# Side-chain recognition in a minibinder for a DUF1249 protein

The target is a bacterial DUF1249 domain-containing protein.

Target sequence: MLLELESVRSGHTVTPSSFSGLMDLYEHNYLRLRKLVPDLSIADQMISSVPGHSDLYLSVKQRCKYTTMLSMTYRFEKSGHLLFEPDLHFKIYHDARLVEVQHLLKRHYGLIQKDQLMQHKWTLNRFLYKWLGFCLFQGHYFQPMKQYNNNINHFK

Starting binder: EEEEEEEEEEERLDRIIDIAFDVAGMLIEASPSEQEVLIEEALKFIEGMDDGVDEDEIEEIMEEFRGSSSGGSPLLFALLAFIFFFIFDRR

Here is the predicted structure of the unmutated complex.
Amino acid sequence: MLLELESVRSGHTVTPSSFSGLMDLYEHNYLRLRKLVPDLSIADQMISSVPGHSDLYLSVKQRCKYTTMLSMTYRFEKSGHLLFEPDLHFKIYHDARLVEVQHLLKRHYGLIQKDQLMQHKWTLNRFLYKWLGFCLFQGHYFQPMKQYNNNINHFK
Amino acid sequence: EEEEEEEEEEERLDRIIDIAFDVAGMLIEASPSEQEVLIEEALKFIEGMDDGVDEDEIEEIMEEFRGSSSGGSPLLFALLAFIFFFIFDRR
Repeated sequence: MLLELESVRSGHTVTPSSFSGLMDLYEHNYLRLRKLVPDLSIADQMISSVPGHSDLYLSVKQRCKYTTMLSMTYRFEKSGHLLFEPDLHFKIYHDARLVEVQHLLKRHYGLIQKDQLMQHKWTLNRFLYKWLGFCLFQGHYFQPMKQYNNNINHFK
Repeated sequence: EEEEEEEEEEERLDRIIDIAFDVAGMLIEASPSEQEVLIEEALKFIEGMDDGVDEDEIEEIMEEFRGSSSGGSPLLFALLAFIFFFIFDRR
């Protein structure tokens, strides 16, 4: 209401070319991700199912000391095929408490100027921000299946 | 002038993302008939802001997910997939 009128002045929220604006976006993505999956250490693959909504899949691709690479996607079935969209890959910087979309633009980096790269990062990470918020609104939440998953933890 | 066109394009993409997720939020509360109307109007509005997707692709997406099981929001998938490809397939 009142915030909608004042904050919609795009001058203060539009700064897609601003480094501080992009870092703020990364911080908010971290916060939303932590609400969705409070404990990433319990499994490399997790599924969230909410009745009436598409299942949400999370896969940990790589665990390093200070970062974790993961992917998240809905799974759909279409004409006998499984489809995974949006299948986003992103990296968590644990000490900095940031999340950044990583994977979807690698093929495009060679075609994008450096200043346009920051704006591409803005668009992708803004998509992640809205999507994470929507997943939370749907009621998604990743809980471990610890009793069943202990065998998975030993197969590395 | 080229800088102004690039800024308008980026604002358009941000607007498309906002519209998509605003519509997605409305879909949760909408009846099935309202859901189809909302998705169709959102896709046409977004297509009108950009000429990257024609009406045949929109209709194919709608038909394919309209026939899916009632599990979740298949029309939401169509909207998200369209927006996601729109962001990446822009040249």

The structures and outcomes described here are predictions from a structural model, unverified by experiment.

## Helix 1 and the aromatic surface

In silico, the affinity of the I28V+G72V mutant is on par with the starting design. Neither sequence docks convincingly, so no contact explains the result of trimming the binder's Ile28 and stiffening its loop at Gly72. The start remains the baseline.

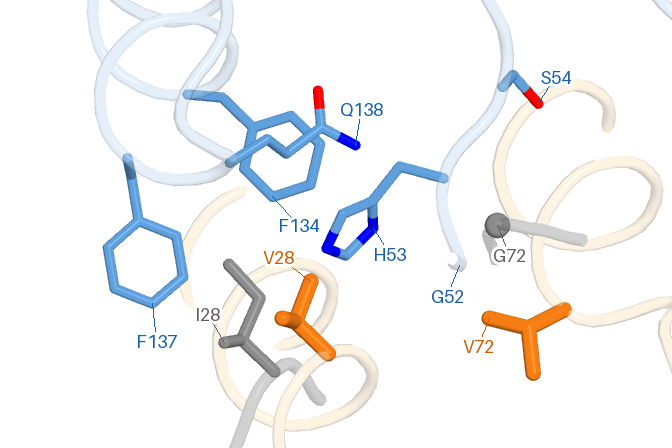
I28V+G72V near target His53, Phe134 and Phe137, with old side chains in gray, new ones in orange and target residues in blue. The close-ups each come from a single predicted structure, whose polar contacts are dashed; the text goes by what most predictions agree on, which may be fewer bonds.

With G25R, the binder is predicted to hold the target more tightly. A defined pose emerges, in which the new Arg25 lies against target Phe134 and Phe137. Arginine offers aromatic rings a long aliphatic stem and a flat cationic tip, and it favors a helix more than glycine does. Either property may help. G25R enters the baseline.

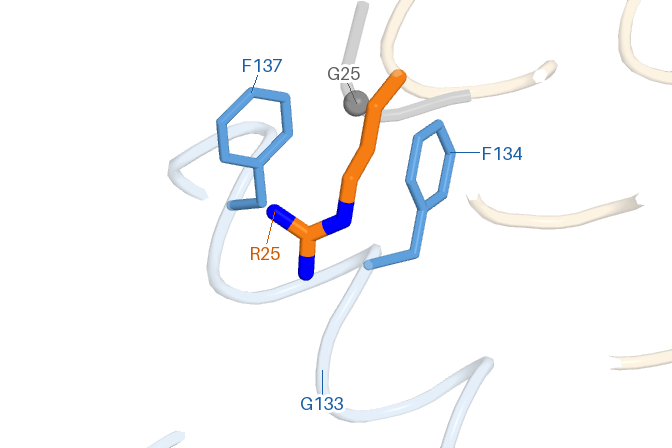
G25R beside target Gly133, Phe134 and Phe137.

The computed outcome for F21D is a large loss. In the baseline, the binder's Phe21 nestles among target Phe127, Lys130, Trp131 and Phe134, whereas the mutant has no reliable pose. Aspartate probably fails because it is too short to fill this largely aromatic site and its charge is costly to bury.

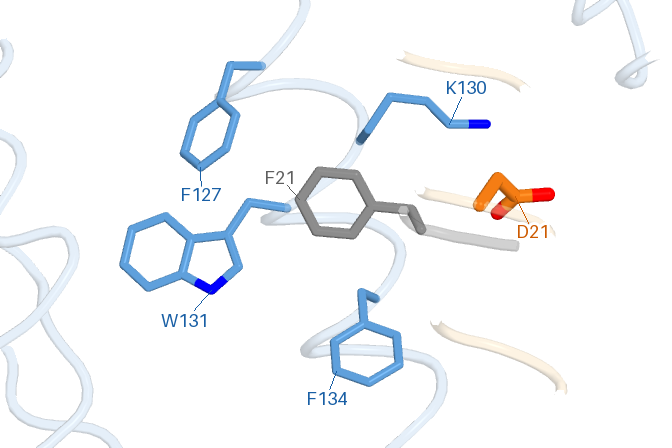
F21D overlaid on the earlier pose, with target Phe127, Lys130, Trp131 and Phe134.

## Helix 4 and the adjoining surfaces

The F77Y+D89Y mutant is predicted to bind far better. The binder's Phe77 rests on target Phe76, Leu83 and Glu85. In a shifted pose, Tyr77 keeps Phe76, reaches Ser54 and Tyr74, and hydrogen-bonds to Gln138 and the Ser54 backbone. Tyr89 only grazes target Lys106, where Asp89 had no lasting partner.

Elsewhere, binder Leu13 gains target Thr123, binder Phe65 gains target Phe76, and binder Leu80 moves from target Tyr74 to Phe134. The salt bridge from binder Glu64 to target Lys78 is lost, as is the hydrogen bond from binder Ser73 to target Ser54. The Tyr77 hydroxyl is a plausible source of the gain, though neither edit is tested alone. Both are carried forward.

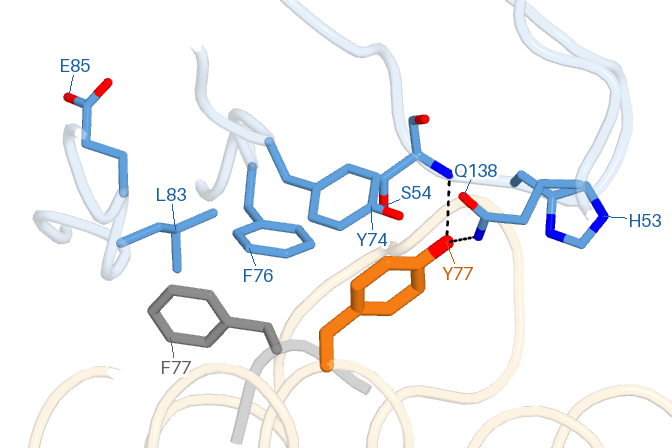
F77Y among target Ser54, Tyr74, Phe76 and Gln138.

For A24M+F88L, computed affinity falls far below the baseline, and no dependable pose remains. The binder's Ala24 had touched target Phe134, and its Phe88 had covered target Leu88 and Leu124. One edit adds bulk and the other removes it, so crowding and lost packing are both possible causes.

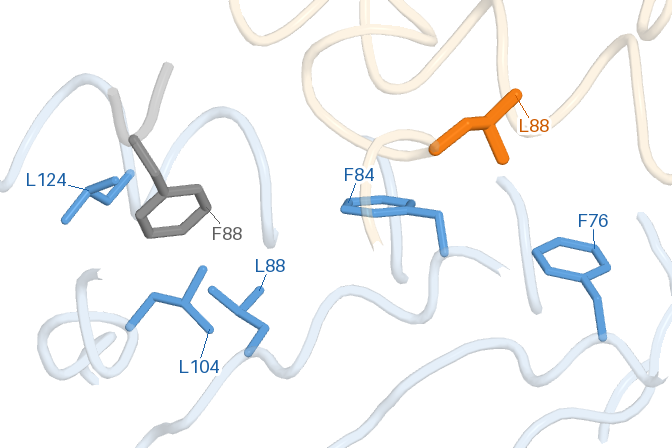
F88L overlaid on the earlier pose, near target Leu88, Leu104 and Leu124.

With A81K+R91L, modelled binding is much looser. The binder's Ala81 sits against target Phe84, but the long, charged Lys81 finds no stable partner. At the tail, Leu91 replaces an unengaged arginine, contacts target His120, Thr123 and Leu124, and hydrogen-bonds to His120 through its backbone. The pose moves, however, and binder Tyr77 loses target Ser54 and Tyr74. The new tail contacts appear not to make up for this.

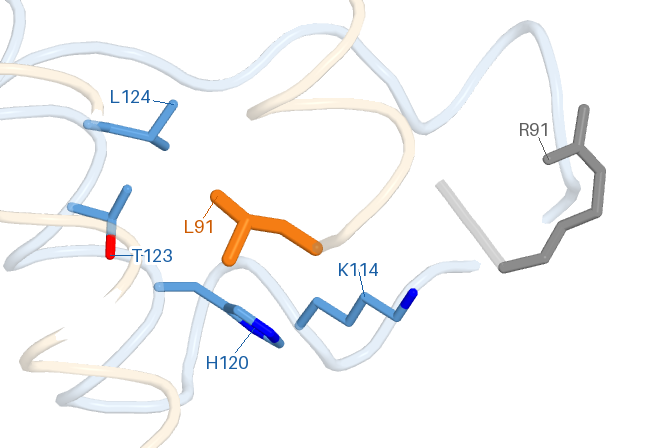
R91L near target His120, Thr123 and Leu124, with the old binder overlaid on the new pose.

The predicted result of I28L+F65L+F85I is a heavy loss. The binder's Leu28 retains the partners of Ile28, target His53, Phe134 and Phe137. Leu65, however, gives up target Phe76, and Ile85 loses a faint contact with target Phe84. As the binder shifts, its Leu13 and Ile87 leave target Thr123, and its Ile83 leaves Phe127. Smaller aliphatic groups may not replace the rings, but no single edit can be blamed.

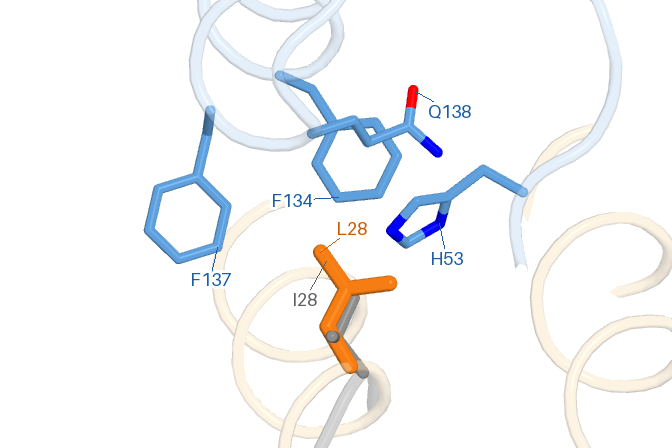
I28L against target His53, Phe134 and Phe137.

## Binder positions facing Phe134 and Phe127

The A24M mutant is expected to bind far worse. Made alone, this edit is enough to abolish a well-defined pose. The binder's Ala24 already reaches target Phe134 with just a methyl group, so there is likely no room for methionine, however well its hydrophobicity suits the surface.

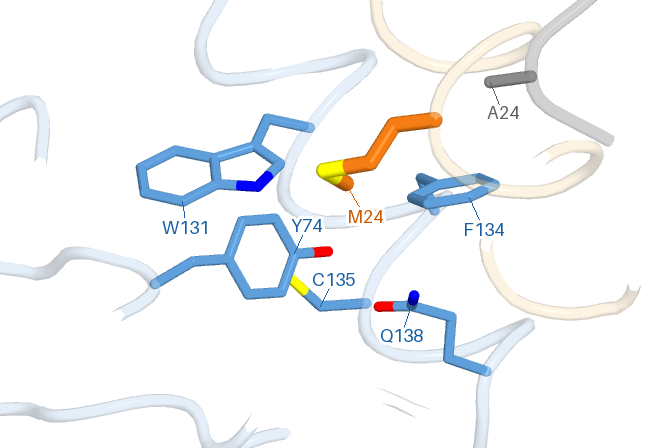
A24M overlaid on the earlier pose, near target Trp131, Phe134 and Gln138.

In silico, the affinity of R25E+F88L declines sharply. The binder's Glu25 still lies on target Phe134 and Phe137, although a carboxylate is generally a poorer partner than arginine for ring faces. The binder's new Leu88 merely brushes target His120, leaving the target's Leu88 and Leu124, which Phe88 had covered. Either change could contribute.

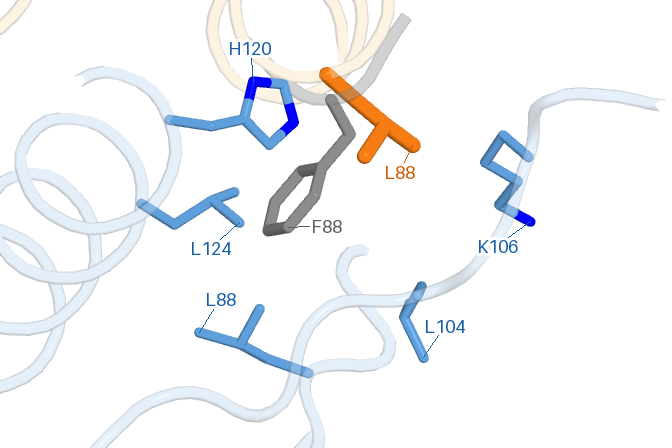
F88L near target Leu88, His120 and Leu124.

With E9Q+F84Y+R90V, the binder is expected to hold the target far more loosely. Its Phe84 had fitted against target Phe84, Pro86 and Phe127. Tyr84 keeps only Pro86, hydrogen-bonding to that backbone. Binder Gln9 loses a marginal contact with target Gln119, while Val90 gains one with target Arg107. In the altered pose, binder Glu64 pairs with target Lys78, but Tyr77 loses its bond to target Ser54, and helix 1 loses packing on Trp122 and Thr123. The added hydroxyl may suit this nonpolar site poorly.

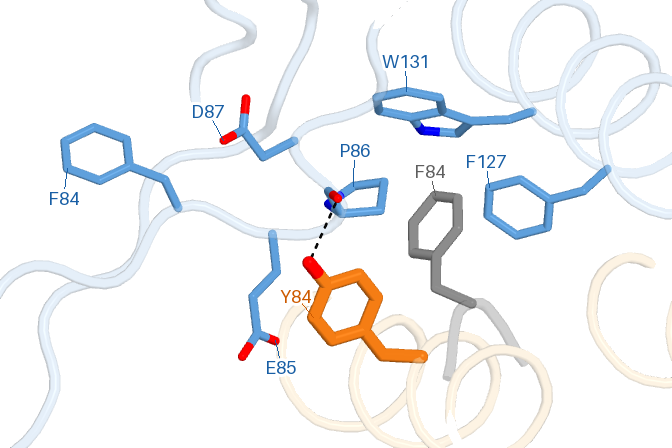
F84Y among target Phe84, Pro86 and Phe127.

For F65M+S68T+F84Y, the modelled outcome is a loss. The pose shifts, and the binder's Tyr84 now holds none of Phe84's partners. Binder Met65 loses target Phe76 and Ile87 loses target Thr123, while Thr68 skims target Lys78 just as serine did. Tyrosine at 84 has twice accompanied lost aromatic packing, though always alongside other edits.

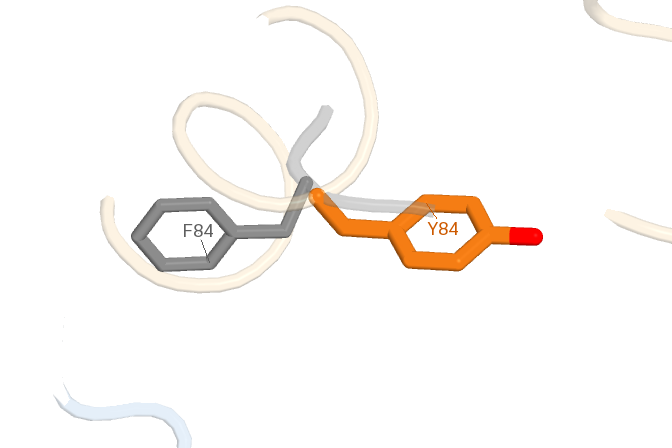
F84Y with the old binder overlaid on the new pose and no target residue close enough to draw.

## The loop and the polar rim

The S73E mutant is predicted to bind worse than the baseline. Unlike Ser73, the binder's Glu73 reaches target His53, packing against it and forming a hydrogen bond. Meanwhile, binder Glu3 comes close to target Asp115, a like charge. That distant repulsion might offset the new bond, but the local contacts do not explain the decline.

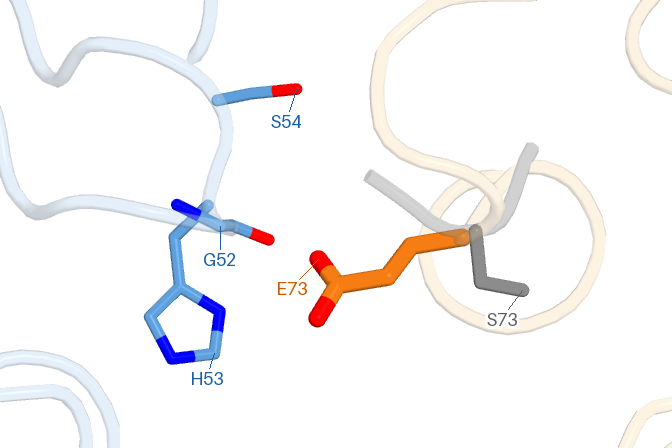
S73E beside target Gly52, His53 and Ser54.

Computed affinity for D18Q+G71A drops steeply, and the pose becomes uncertain. The binder's Asp18 forms salt bridges with target Arg126 and Lys130, which neutral glutamine cannot reproduce. This is the likelier cause, although replacing the binder's Gly71, which has no regular target partner, could also constrain the loop.

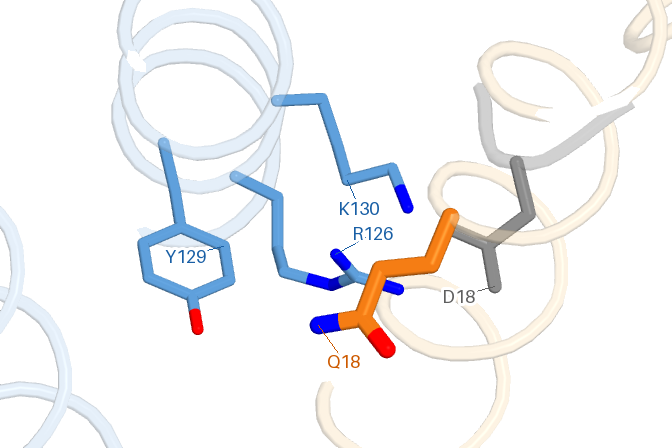
D18Q overlaid on the earlier pose, near target Arg126, Tyr129 and Lys130.

With E10P+A81Q, predicted binding is looser. The binder's Glu10 lies along target Gln119 and Trp122, whereas Pro10 keeps only Gln119 and may distort helix 1. Binder Gln81 contacts target Glu85 in place of Phe84. The pose changes, letting binder Arg25 hydrogen-bond to the target's Gly133 backbone, but binder Phe65, Leu80 and Phe88 lose target Phe76, Phe134 and Leu88, respectively. The lost packing seems to outweigh the polar gain.

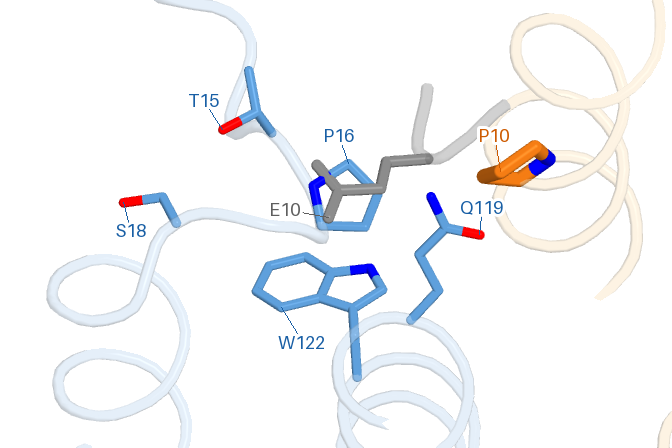
E10P near target Pro16, Gln119 and Trp122.

The computed outcome for E9D+F84H+F88W is a large loss. None of the new side chains stays in contact with the target, so the nonpolar packing of binder Phe84 and Phe88 disappears, along with Glu9's light touch on target Gln119. The binder repositions and picks up contacts with target Thr123, Lys78 and Phe76, but its Tyr77 loses the bond to target Ser54. Histidine may be too polar and tryptophan too large for these sites.

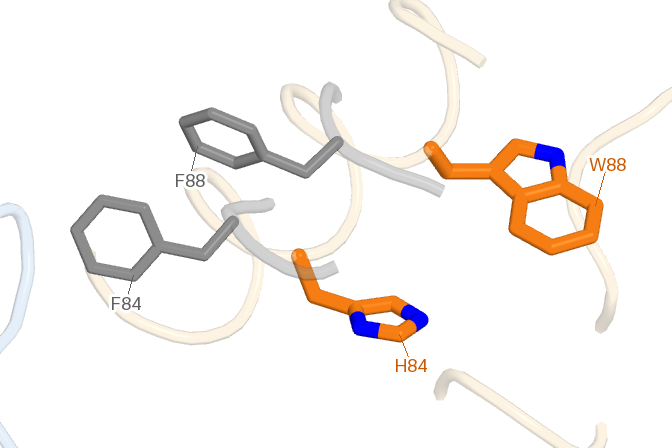
F84H and F88W with the old binder overlaid on the new pose and no target residue close enough to draw.

## The start of helix 1 and the outer surface

The E10V+E11R+S73E mutant is predicted to bind better. The binder's Val10 keeps target Gln119 and Trp122 and adds Pro16, a good match for a compact nonpolar group. Arg11, like Glu11, stays clear of the target, and Glu73 again engages target His53. Since S73E alone was unfavorable, the gain likely depends on the helix 1 edits, through better packing, reduced negative charge or both. All three join the baseline.

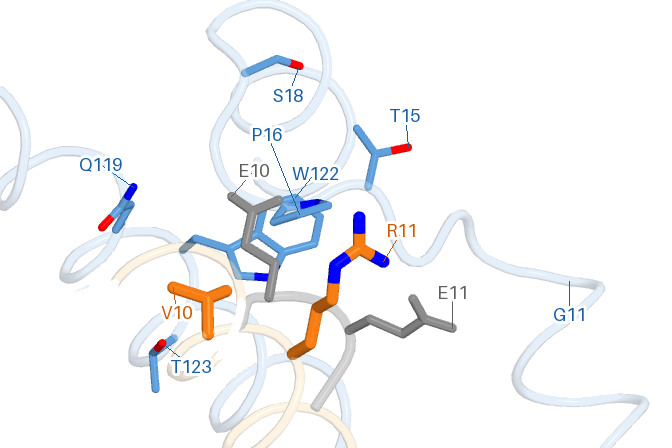
E10V+E11R near target Pro16, Gln119 and Trp122.

In silico, the affinity of D51E+D56E declines. Neither binder position engages the target before or after these conservative edits. Yet the pose shifts, with binder Phe65 leaving target Phe76, and binder Glu64 and Ser69 losing backbone hydrogen bonds to target Lys78 and Glu77. The effect is presumably indirect, perhaps through the placement of helix 3.

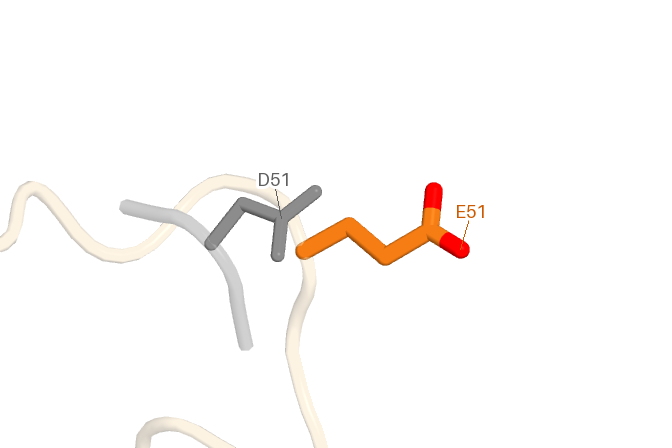
D51E, with no target residue close enough to draw.

## What the target asks of a binder

The best design carries E10V+E11R+G25R+S73E+F77Y+D89Y. It is predicted to bind far better than the start, with a confidently modelled interface.

Final binder: EEEEEEEEEVRRLDRIIDIAFDVARMLIEASPSEQEVLIEEALKFIEGMDDGVDEDEIEEIMEEFRGSSSGGEPLLYALLAFIFFFIFYRR

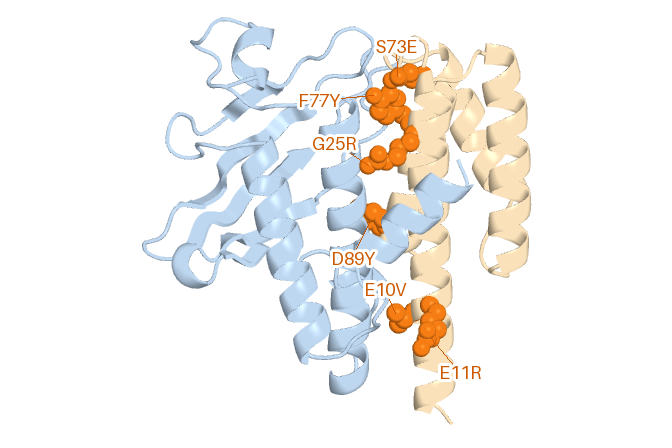
The final complex, with the target in pale blue, the binder in pale orange and side chains that differ from the start as orange spheres.

The predictions favor nonpolar coverage of target Phe127, Trp131 and Phe134. On binder helix 1, this means an aromatic ring at 21, a small residue at 24, and Arg25 and Ile28 lying across target Phe134 and Phe137. On helix 4, they favor phenylalanine at 84 and 88, against target Pro86, Leu88, Leu124 and Phe127, although edits at these positions always came with others.

Around that core, the models favor tyrosine at binder position 77 for target Ser54 and Gln138, an acid at 18 for target Arg126 and Lys130, phenylalanine at 65 for target Phe76, and valine at 10 for target Pro16 and Trp122.

The clearest things to avoid are aspartate at 21 and added bulk at 24. Mutants with long polar residues at 81, proline at 10, or replacements for the phenylalanines at 65, 84 and 88 also fare worse in the models. A new peripheral contact is not enough to predict tighter binding, especially when it comes at the cost of established packing.